The target was a bacterial short-chain dehydrogenase.

Target sequence: MAKFKHAIVVGASSGIGREIARQLAASGCRVGAVARRGERLAELEKEFPQLIVPCVHDATDYDSVPKVFQDLTGQVGGLDLIVYASGVMPIVEVDEYSFEKDKAMIDTNVLGAIAWLNQAAERFSHTGHGSLVGIGSVAGDRGRMKQPVYNASKAALHTYLEALRNRLDRKGVKVVTIKPGPVKTEMTAGLDMPGMMEPEQVAAFVIKKASKTGEHYVSPKHAVIFAIIRNIPSWIFRRLNI

Starting minibinder: NKINLIGWDKLSESDKKMVIYTQDKIKEIIEAFDDVFENYDKGSEEYKEKLGEAAQLMKDFHNTIAEYQEKRNKQ

Folding the sequences together gives this model.
Amino acid sequence: MAKFKHAIVVGASSGIGREIARQLAASGCRVGAVARRGERLAELEKEFPQLIVPCVHDATDYDSVPKVFQDLTGQVGGLDLIVYASGVMPIVEVDEYSFEKDKAMIDTNVLGAIAWLNQAAERFSHTGHGSLVGIGSVAGDRGRMKQPVYNASKAALHTYLEALRNRLDRKGVKVVTIKPGPVKTEMTAGLDMPGMMEPEQVAAFVIKKASKTGEHYVSPKHAVIFAIIRNIPSWIFRRLNI
Amino acid sequence: NKINLIGWDKLSESDKKMVIYTQDKIKEIIEAFDDVFENYDKGSEEYKEKLGEAAQLMKDFHNTIAEYQEKRNKQ
């Protein structure tokens, strides 16, 4: 029997989001699969023609989200779970300062998340049930030299989700932050980082934790590493190779 | 070797020692947790004991840094 009956997955055309949508559908959940790339959504629908409801939408088109959310929940037949898995991380060199790249990260990773998750938060606050899941990152735990705005965008998402968690816990609504480390996706194509996880493994973890209010590191090793990293004084941290 | 040596000569000898201690202790703590996660069955008494030992390393590190930072702030 499906753990969730009706879901929306934003960012469903690739990476973690595609695998979450696929695994939910494989378990019998009807999934509103949201992404910019309609061809990729059609491929996913072809795999699960009775369970995937494709929704072509750009996460940065914030003004259309209320109508798109309303229409999609109607097509899916209700909503038990929303997962925001859209994200971008353009390559930024250490000495590069590009407002265009920075804005793109904020627009998708923060504003897109707020636009979609506000709709679900409002709905769930009235129904008194549901799970709201944001795909965060260990990158949000501290600013590091390689990706200052990616770090900031994920920290913003984590704080927003924490605020929603505090609002909605009294309403019986689950608010879940998932903190993966490096994952082998299109976003990370060309990176070779130790301990990169397969998107299938991360998706399974997300679904397992989707009703467990709180923050969850995908890897217990990362929970340790970032507990250390968060607590180093800045004057020491700047002299470490982390 | 070349990791952020800018301003190193301006640090006191005790500040230099604290940076080196931090670098070495982080490596030690990560290795201790790696050993726990890789080599012991979760739920065993050995796992619990080794996890406790690794957690104590983190606690000692935190206390050492906190005490040093407090003394440094008074100067």

All structures and effects here were computed rather than measured, with each outcome resting on how a structure prediction model scored the interface.

Step 1 was I65F, in the binder's second helix, where Ile65 rested against the target's Pro233. The variant was inferior by the score, so the starting design remained the reference, the design on which mutations were made and against which they were judged. Phe65 reached the target's Ile236 as well as Pro233, and binder Gln23 and Met58 picked up contacts. However, binder Gln69 lost its hydrogen bond to Trp235, and Phe37 came away from Val224. The bulky ring may have shifted the binder enough to cost more than it added.

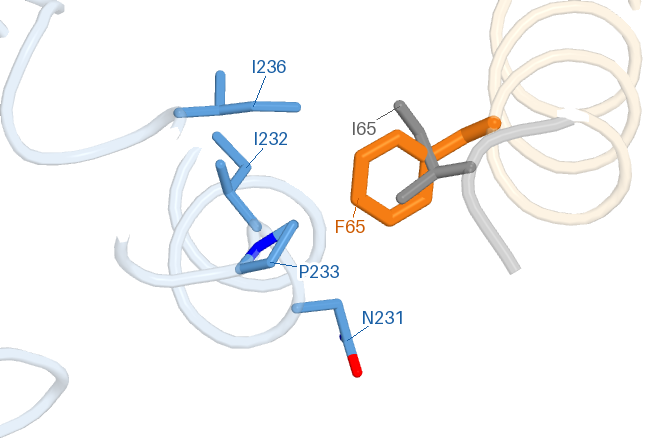
I65F beside target Pro233 and Ile236, with the old side chain in gray, the new one in orange and the target's residues in blue. Dashes in these pictures mark polar contacts in a single prediction; the discussion ignores those that don't recur across predictions.

Step 2 made Q23H in the first helix, at a glutamine that only grazed the target's Leu240. This was a predicted gain, and the variant became the reference. His23 had just as little contact with Leu240, so local packing did not explain the result. The differences lay in the binder's N-terminal loop, where Lys2 gained a backbone hydrogen bond to the target's Asn241 and Asn4 lost its bond to the backbone of Arg238. The benefit may have come indirectly, through the way this loop settled.

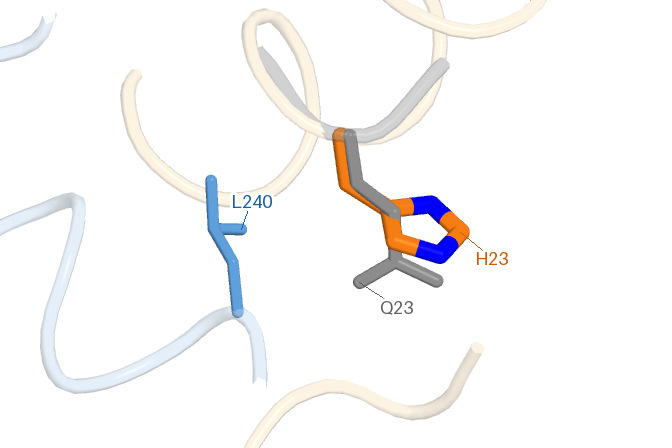
Q23H and the target's Leu240.

Step 3 combined M18F+F33V+R72E. Binder Met18 lay lightly against the target's Trp235 and Ile236, Phe33 covered Val224, and Arg72 leaned on Trp235. The result was a large predicted loss. The model could not place the binder with confidence, leaving no new contacts to read. Valine may have been too short to cover Val224, and glutamate a poor partner for the tryptophan ring, but the three effects could not be separated.

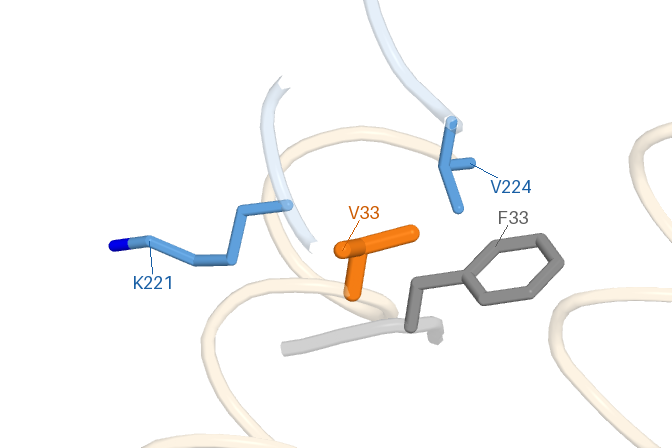
F33V with target Lys221 and Val224.

In step 4, the mutations were N4H+V19E+Q69G. The binder's Asn4 lay against the target's Arg239 and made backbone hydrogen bonds with it. Val19 touched Trp235 and Arg239, while Gln69 touched Pro233 and hydrogen-bonded to Trp235. This variant was predicted to bind far worse, and again no reliable pose emerged. Plausible causes included placing a charge against Trp235 at position 19, and swapping Gln69 for glycine, which has no side chain and tends to destabilize helices.

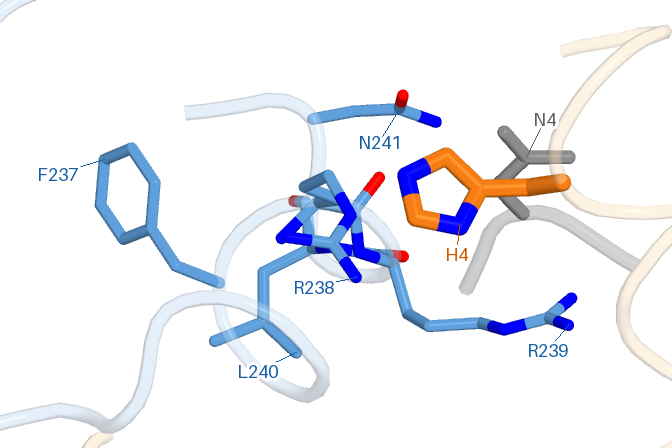
N4H, with the variant overlaid on the reference pose, near the target's Arg238, Arg239 and Leu240.

Step 5 introduced L5F+I6V+F37Y. In the binder's loop, Leu5 brushed the target's Arg239 and Ile6 made a backbone hydrogen bond to it; in the first helix, Phe37 sat on Pro220 and Val224. By the score, the combination was far inferior. Phe5 did settle against Arg239, but Val6 had no lasting contact, and Lys2 and Asn4 each lost a backbone hydrogen bond. Tyr37 touched Pro220 and Lys221 but left Val224, and Val19 left Trp235. Loosening at both ends of the interface probably outweighed the new packing.

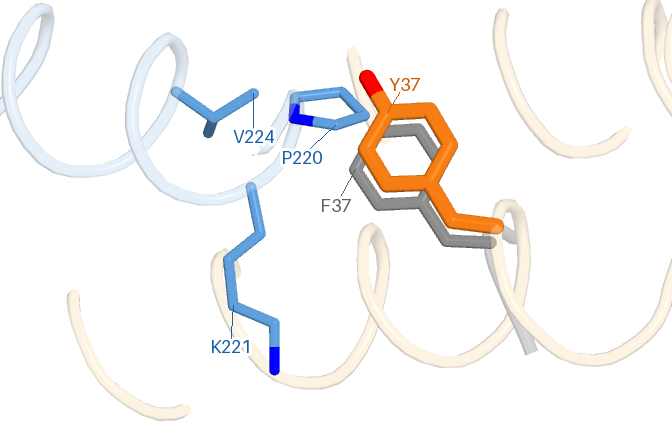
F37Y with target Pro220, Lys221 and Val224.

Step 6 tested F37M+Q69S+R72M. These replaced the binder's ring over Pro220 and Val224, the glutamine against Pro233 and Trp235, and the arginine on Trp235. A large predicted loss followed. Met37 only skimmed Pro220, Ser69 hardly reached Pro233, and Met72 held no stable contact. Binder Met58 also came off the target's Ile228. All three positions had given up contacts, which likely explained the size of the drop.

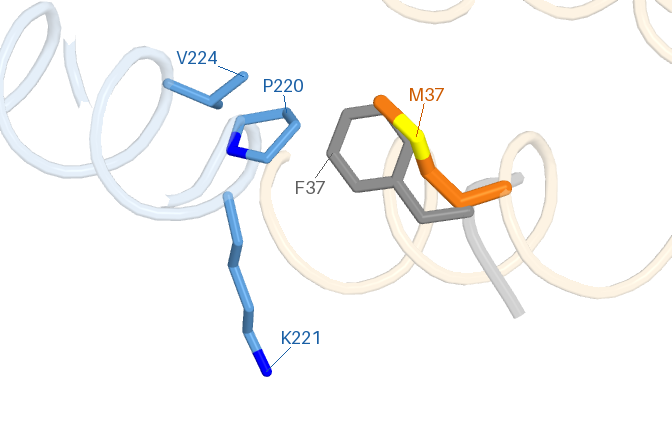
F37M shown against target Pro220, Lys221 and Val224.

Step 7 was D34E alone. Asp34, in the binder's first helix, lay against the target's Lys221 and formed a salt bridge with it. The score was essentially unchanged, and the reference kept its aspartate. Glu34 preserved both interactions, and binder Met58 added a contact with Ala227. The flexible lysine could apparently pair with an acidic side chain of either length.

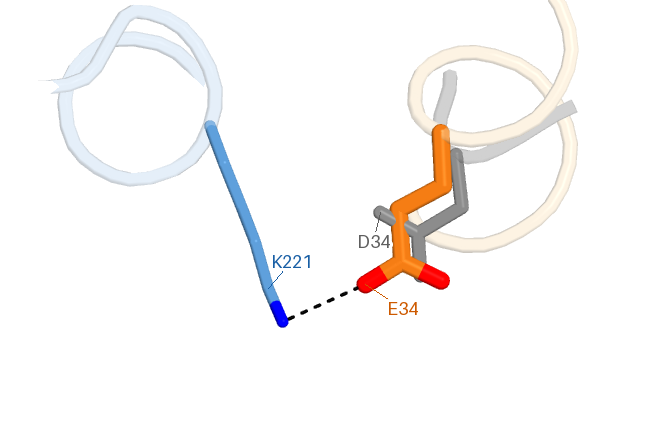
D34E and the target's Lys221.

Step 8 made F33Y, at the binder ring that covered the target's Val224. The variant was predicted to bind about as well as the reference and was not carried forward. Tyr33 still covered Val224, and binder Gly7 gained a backbone hydrogen bond to Arg239. The ring seemed to provide the useful contact, with the added hydroxyl simply tolerated.

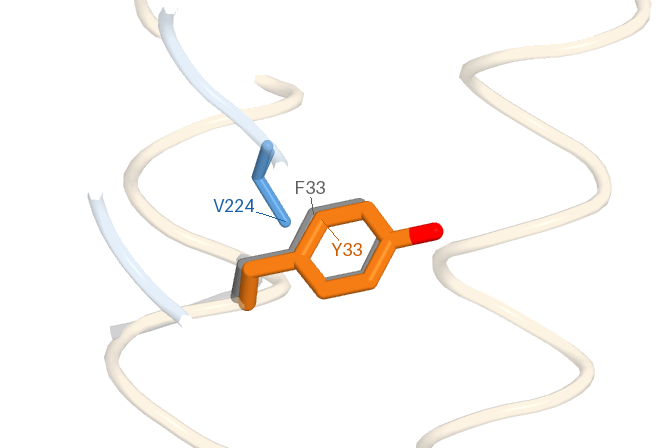
F33Y next to target Val224.

Step 9 brought together H23N+M58Q+F61D. Binder His23 was in slight contact with the target's Leu240. In the second helix, Met58 rested on Ile228 and Phe61 just reached it. The variant proved inferior by the score. Asn23 packed against Leu240 and Gln58 stayed on Ile228, but Asp61 made no persistent contact. The binder's Leu11 also left Arg239, and Phe37 left Val224. An amide and an acid were probably poor neighbours for the nonpolar Ile228, although undoing the earlier histidine could also have contributed.

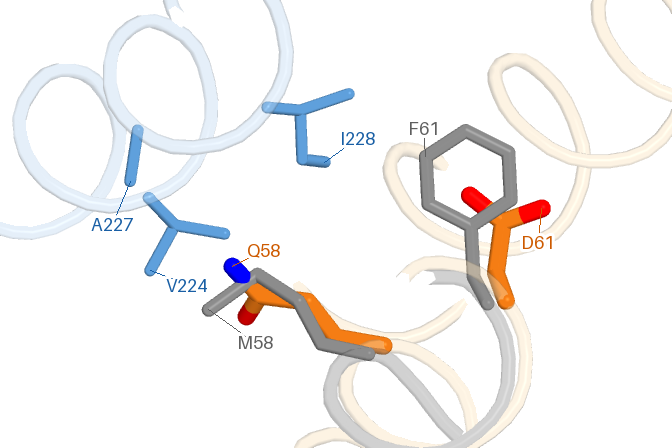
M58Q and F61D with target Val224, Ala227 and Ile228.

For step 10, the mutations were I3T+I29T+D34N. The binder's Ile3 grazed the target's Arg239 and Asn241, Ile29 sat against Ile228, and Asp34 held the salt bridge to Lys221. This design was predicted to bind worse. Thr29 remained on Ile228, but Thr3 lost touch with the target, and the neutral Asn34 barely met Lys221. The backbone hydrogen bonds from Lys2 and Asn4 also disappeared. New packing by binder Leu5, Thr22 and Phe61 apparently could not make up for the missing polar interactions.

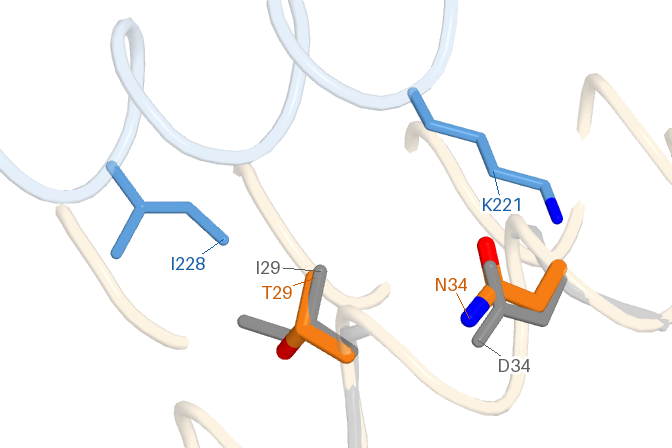
I29T and D34N with target Ile228 and Lys221.

Step 11 was D34P, again at the binder aspartate paired with the target's Lys221. It gave a large predicted loss. Pro34 made no consistent contact with the target. Besides removing the charge, proline takes away a backbone hydrogen bond donor and may have distorted the first helix, so the salt bridge was not necessarily the whole cost.

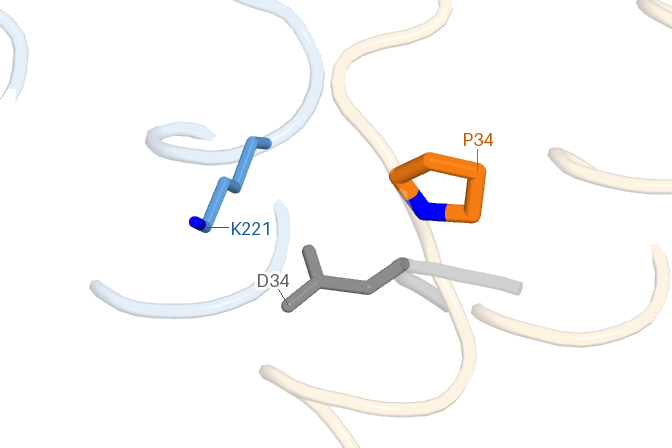
D34P beside target Lys221.

Step 12 applied T22K+I30M+D34Q along the binder's first helix. Thr22 had rested on the target's Ile236, Ile30 on Ile225, and Asp34 on its salt-bridge partner Lys221. The variant was far inferior by the score, and its position on the target was too uncertain to assign contacts. A long, charged lysine probably suited Ile236 poorly, and glutamine could not form a salt bridge, but no mutation could be singled out.

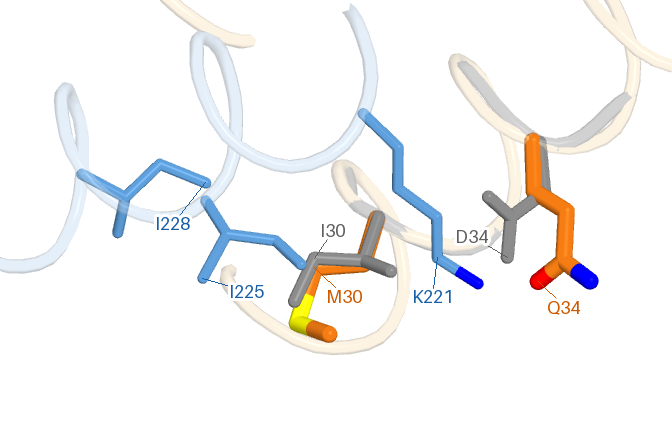
I30M and D34Q, with the variant overlaid on the reference pose, near target Lys221, Ile225 and Ile228.

Step 13 consisted of F37W+H62L+I65V. Binder Phe37 covered the target's Pro220 and Val224, His62 lay against Asn231, and Ile65 against Pro233. The variant was predicted to bind better and became the new reference. Trp37 spanned Pro220, Lys221 and Val224, while Asp34 stopped packing against Lys221 but kept the salt bridge. Leu62 made light contact with Ala227, Ile228 and Asn231, and Val65 stayed on Pro233. The broader ring and the more hydrophobic residue near Ile228 were both plausible contributors, though none of the three mutations was tested alone.

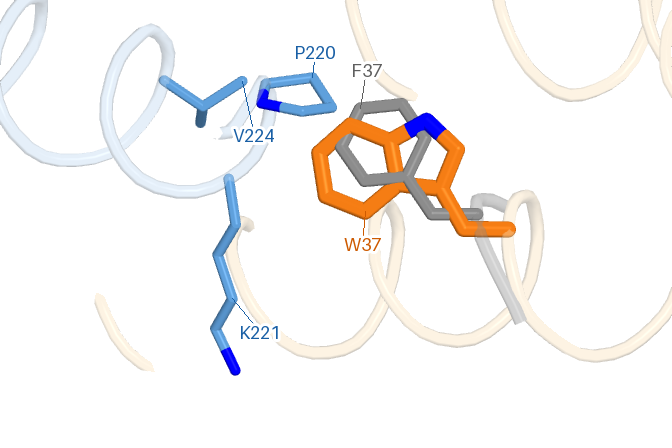
F37W with the target's Pro220, Lys221 and Val224.

Step 14 tried K2P+L11T+R72A. The binder's Lys2 made a backbone hydrogen bond to the target's Asn241, Leu11 brushed Arg239, and Arg72 lay on Trp235. Against the new reference, this was a large predicted loss. Pro2 and Asn1 both made backbone hydrogen bonds with Asn241, and Thr11 hydrogen-bonded to Arg239, but Ala72 no longer reached Trp235. Uncovering the tryptophan was a likely cause, since steps 3 and 6 had also replaced Arg72 and scored far lower, albeit always alongside other mutations.

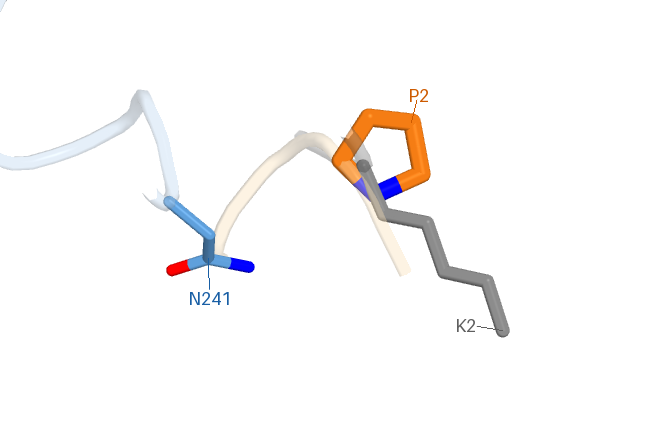
K2P and the target's Asn241.

Step 15 combined I6V+S14D+D34E. Binder Ile6 made a backbone hydrogen bond to the target's Arg239, Ser14 had no regular contact, and Asp34 paired with Lys221. There was no appreciable predicted change, so the reference stood. Val6 kept the backbone bond, Asp14 stayed clear of the target, and Glu34 retained the salt bridge, as in step 7. This suggested that I6V by itself had not been enough to cause the loss in step 5.

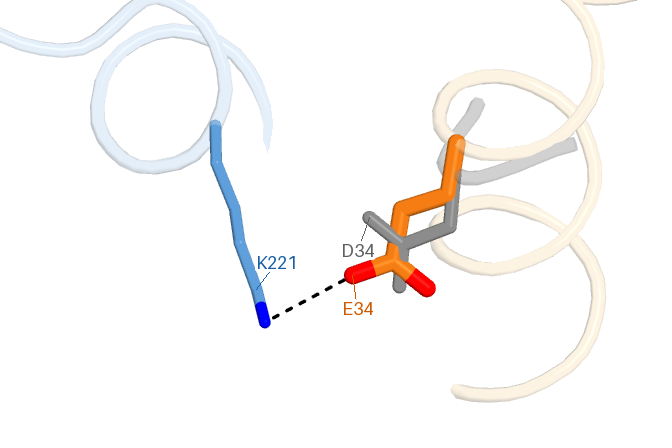
D34E alongside target Lys221.

The best design overall came from step 13 and carried Q23H+F37W+H62L+I65V. It was far superior to the starting design by the score, and its interface was predicted with confidence.

Final sequence: NKINLIGWDKLSESDKKMVIYTHDKIKEIIEAFDDVWENYDKGSEEYKEKLGEAAQLMKDFLNTVAEYQEKRNKQ

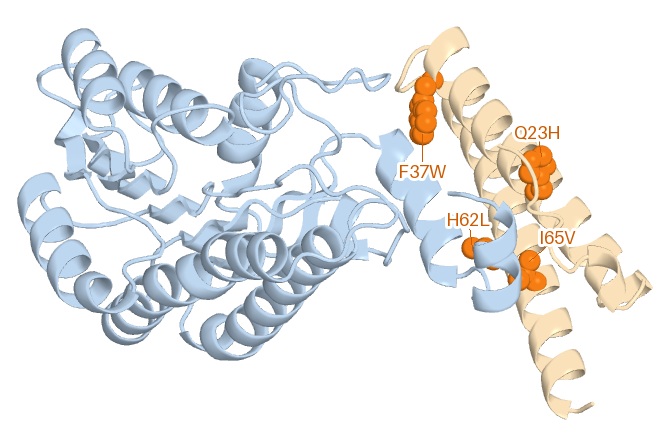
The final complex, with the target in pale blue, the binder in pale orange and the side chains that differ from the start as orange spheres.

The predictions favored a binder that covered the target's largely hydrophobic C-terminal stretch, from Pro220 to Asn241, with polar anchors at both ends. At one end, they favored an aromatic residue at binder position 33 over Val224, either Phe or Tyr, and an acid at position 34 for Lys221, either Asp or Glu. Position 37 did best in the design with tryptophan, and every variant in which it was seen to leave Val224 scored lower.

In the middle, the favored design placed nonpolar Ile26, Ile29 and Met58 on the target's Ile228, Ile30 on Ile225 and the small Thr22 on Ile236. Position 65 suited a compact, branched side chain against Pro233. The target's Trp235 was surrounded by binder Asp15, Met18, Val19, Tyr68, Gln69 and Arg72, with Gln69 supplying a hydrogen bond. At the other end, loop positions 2, 4 and 6 held Arg239 and Asn241 through backbone hydrogen bonds, so the loop's shape probably mattered more than any one side chain.

The clearest predicted liabilities were proline at position 34 and phenylalanine at position 65, each tested alone. On the weaker evidence of combined mutations, the predictions also disfavored neutralizing position 34, putting polar or charged residues against Ile228 or Ile236, and replacing Gln69 or Arg72. Extra contacts in one place were repeatedly accompanied by a lower score when established ones were lost elsewhere.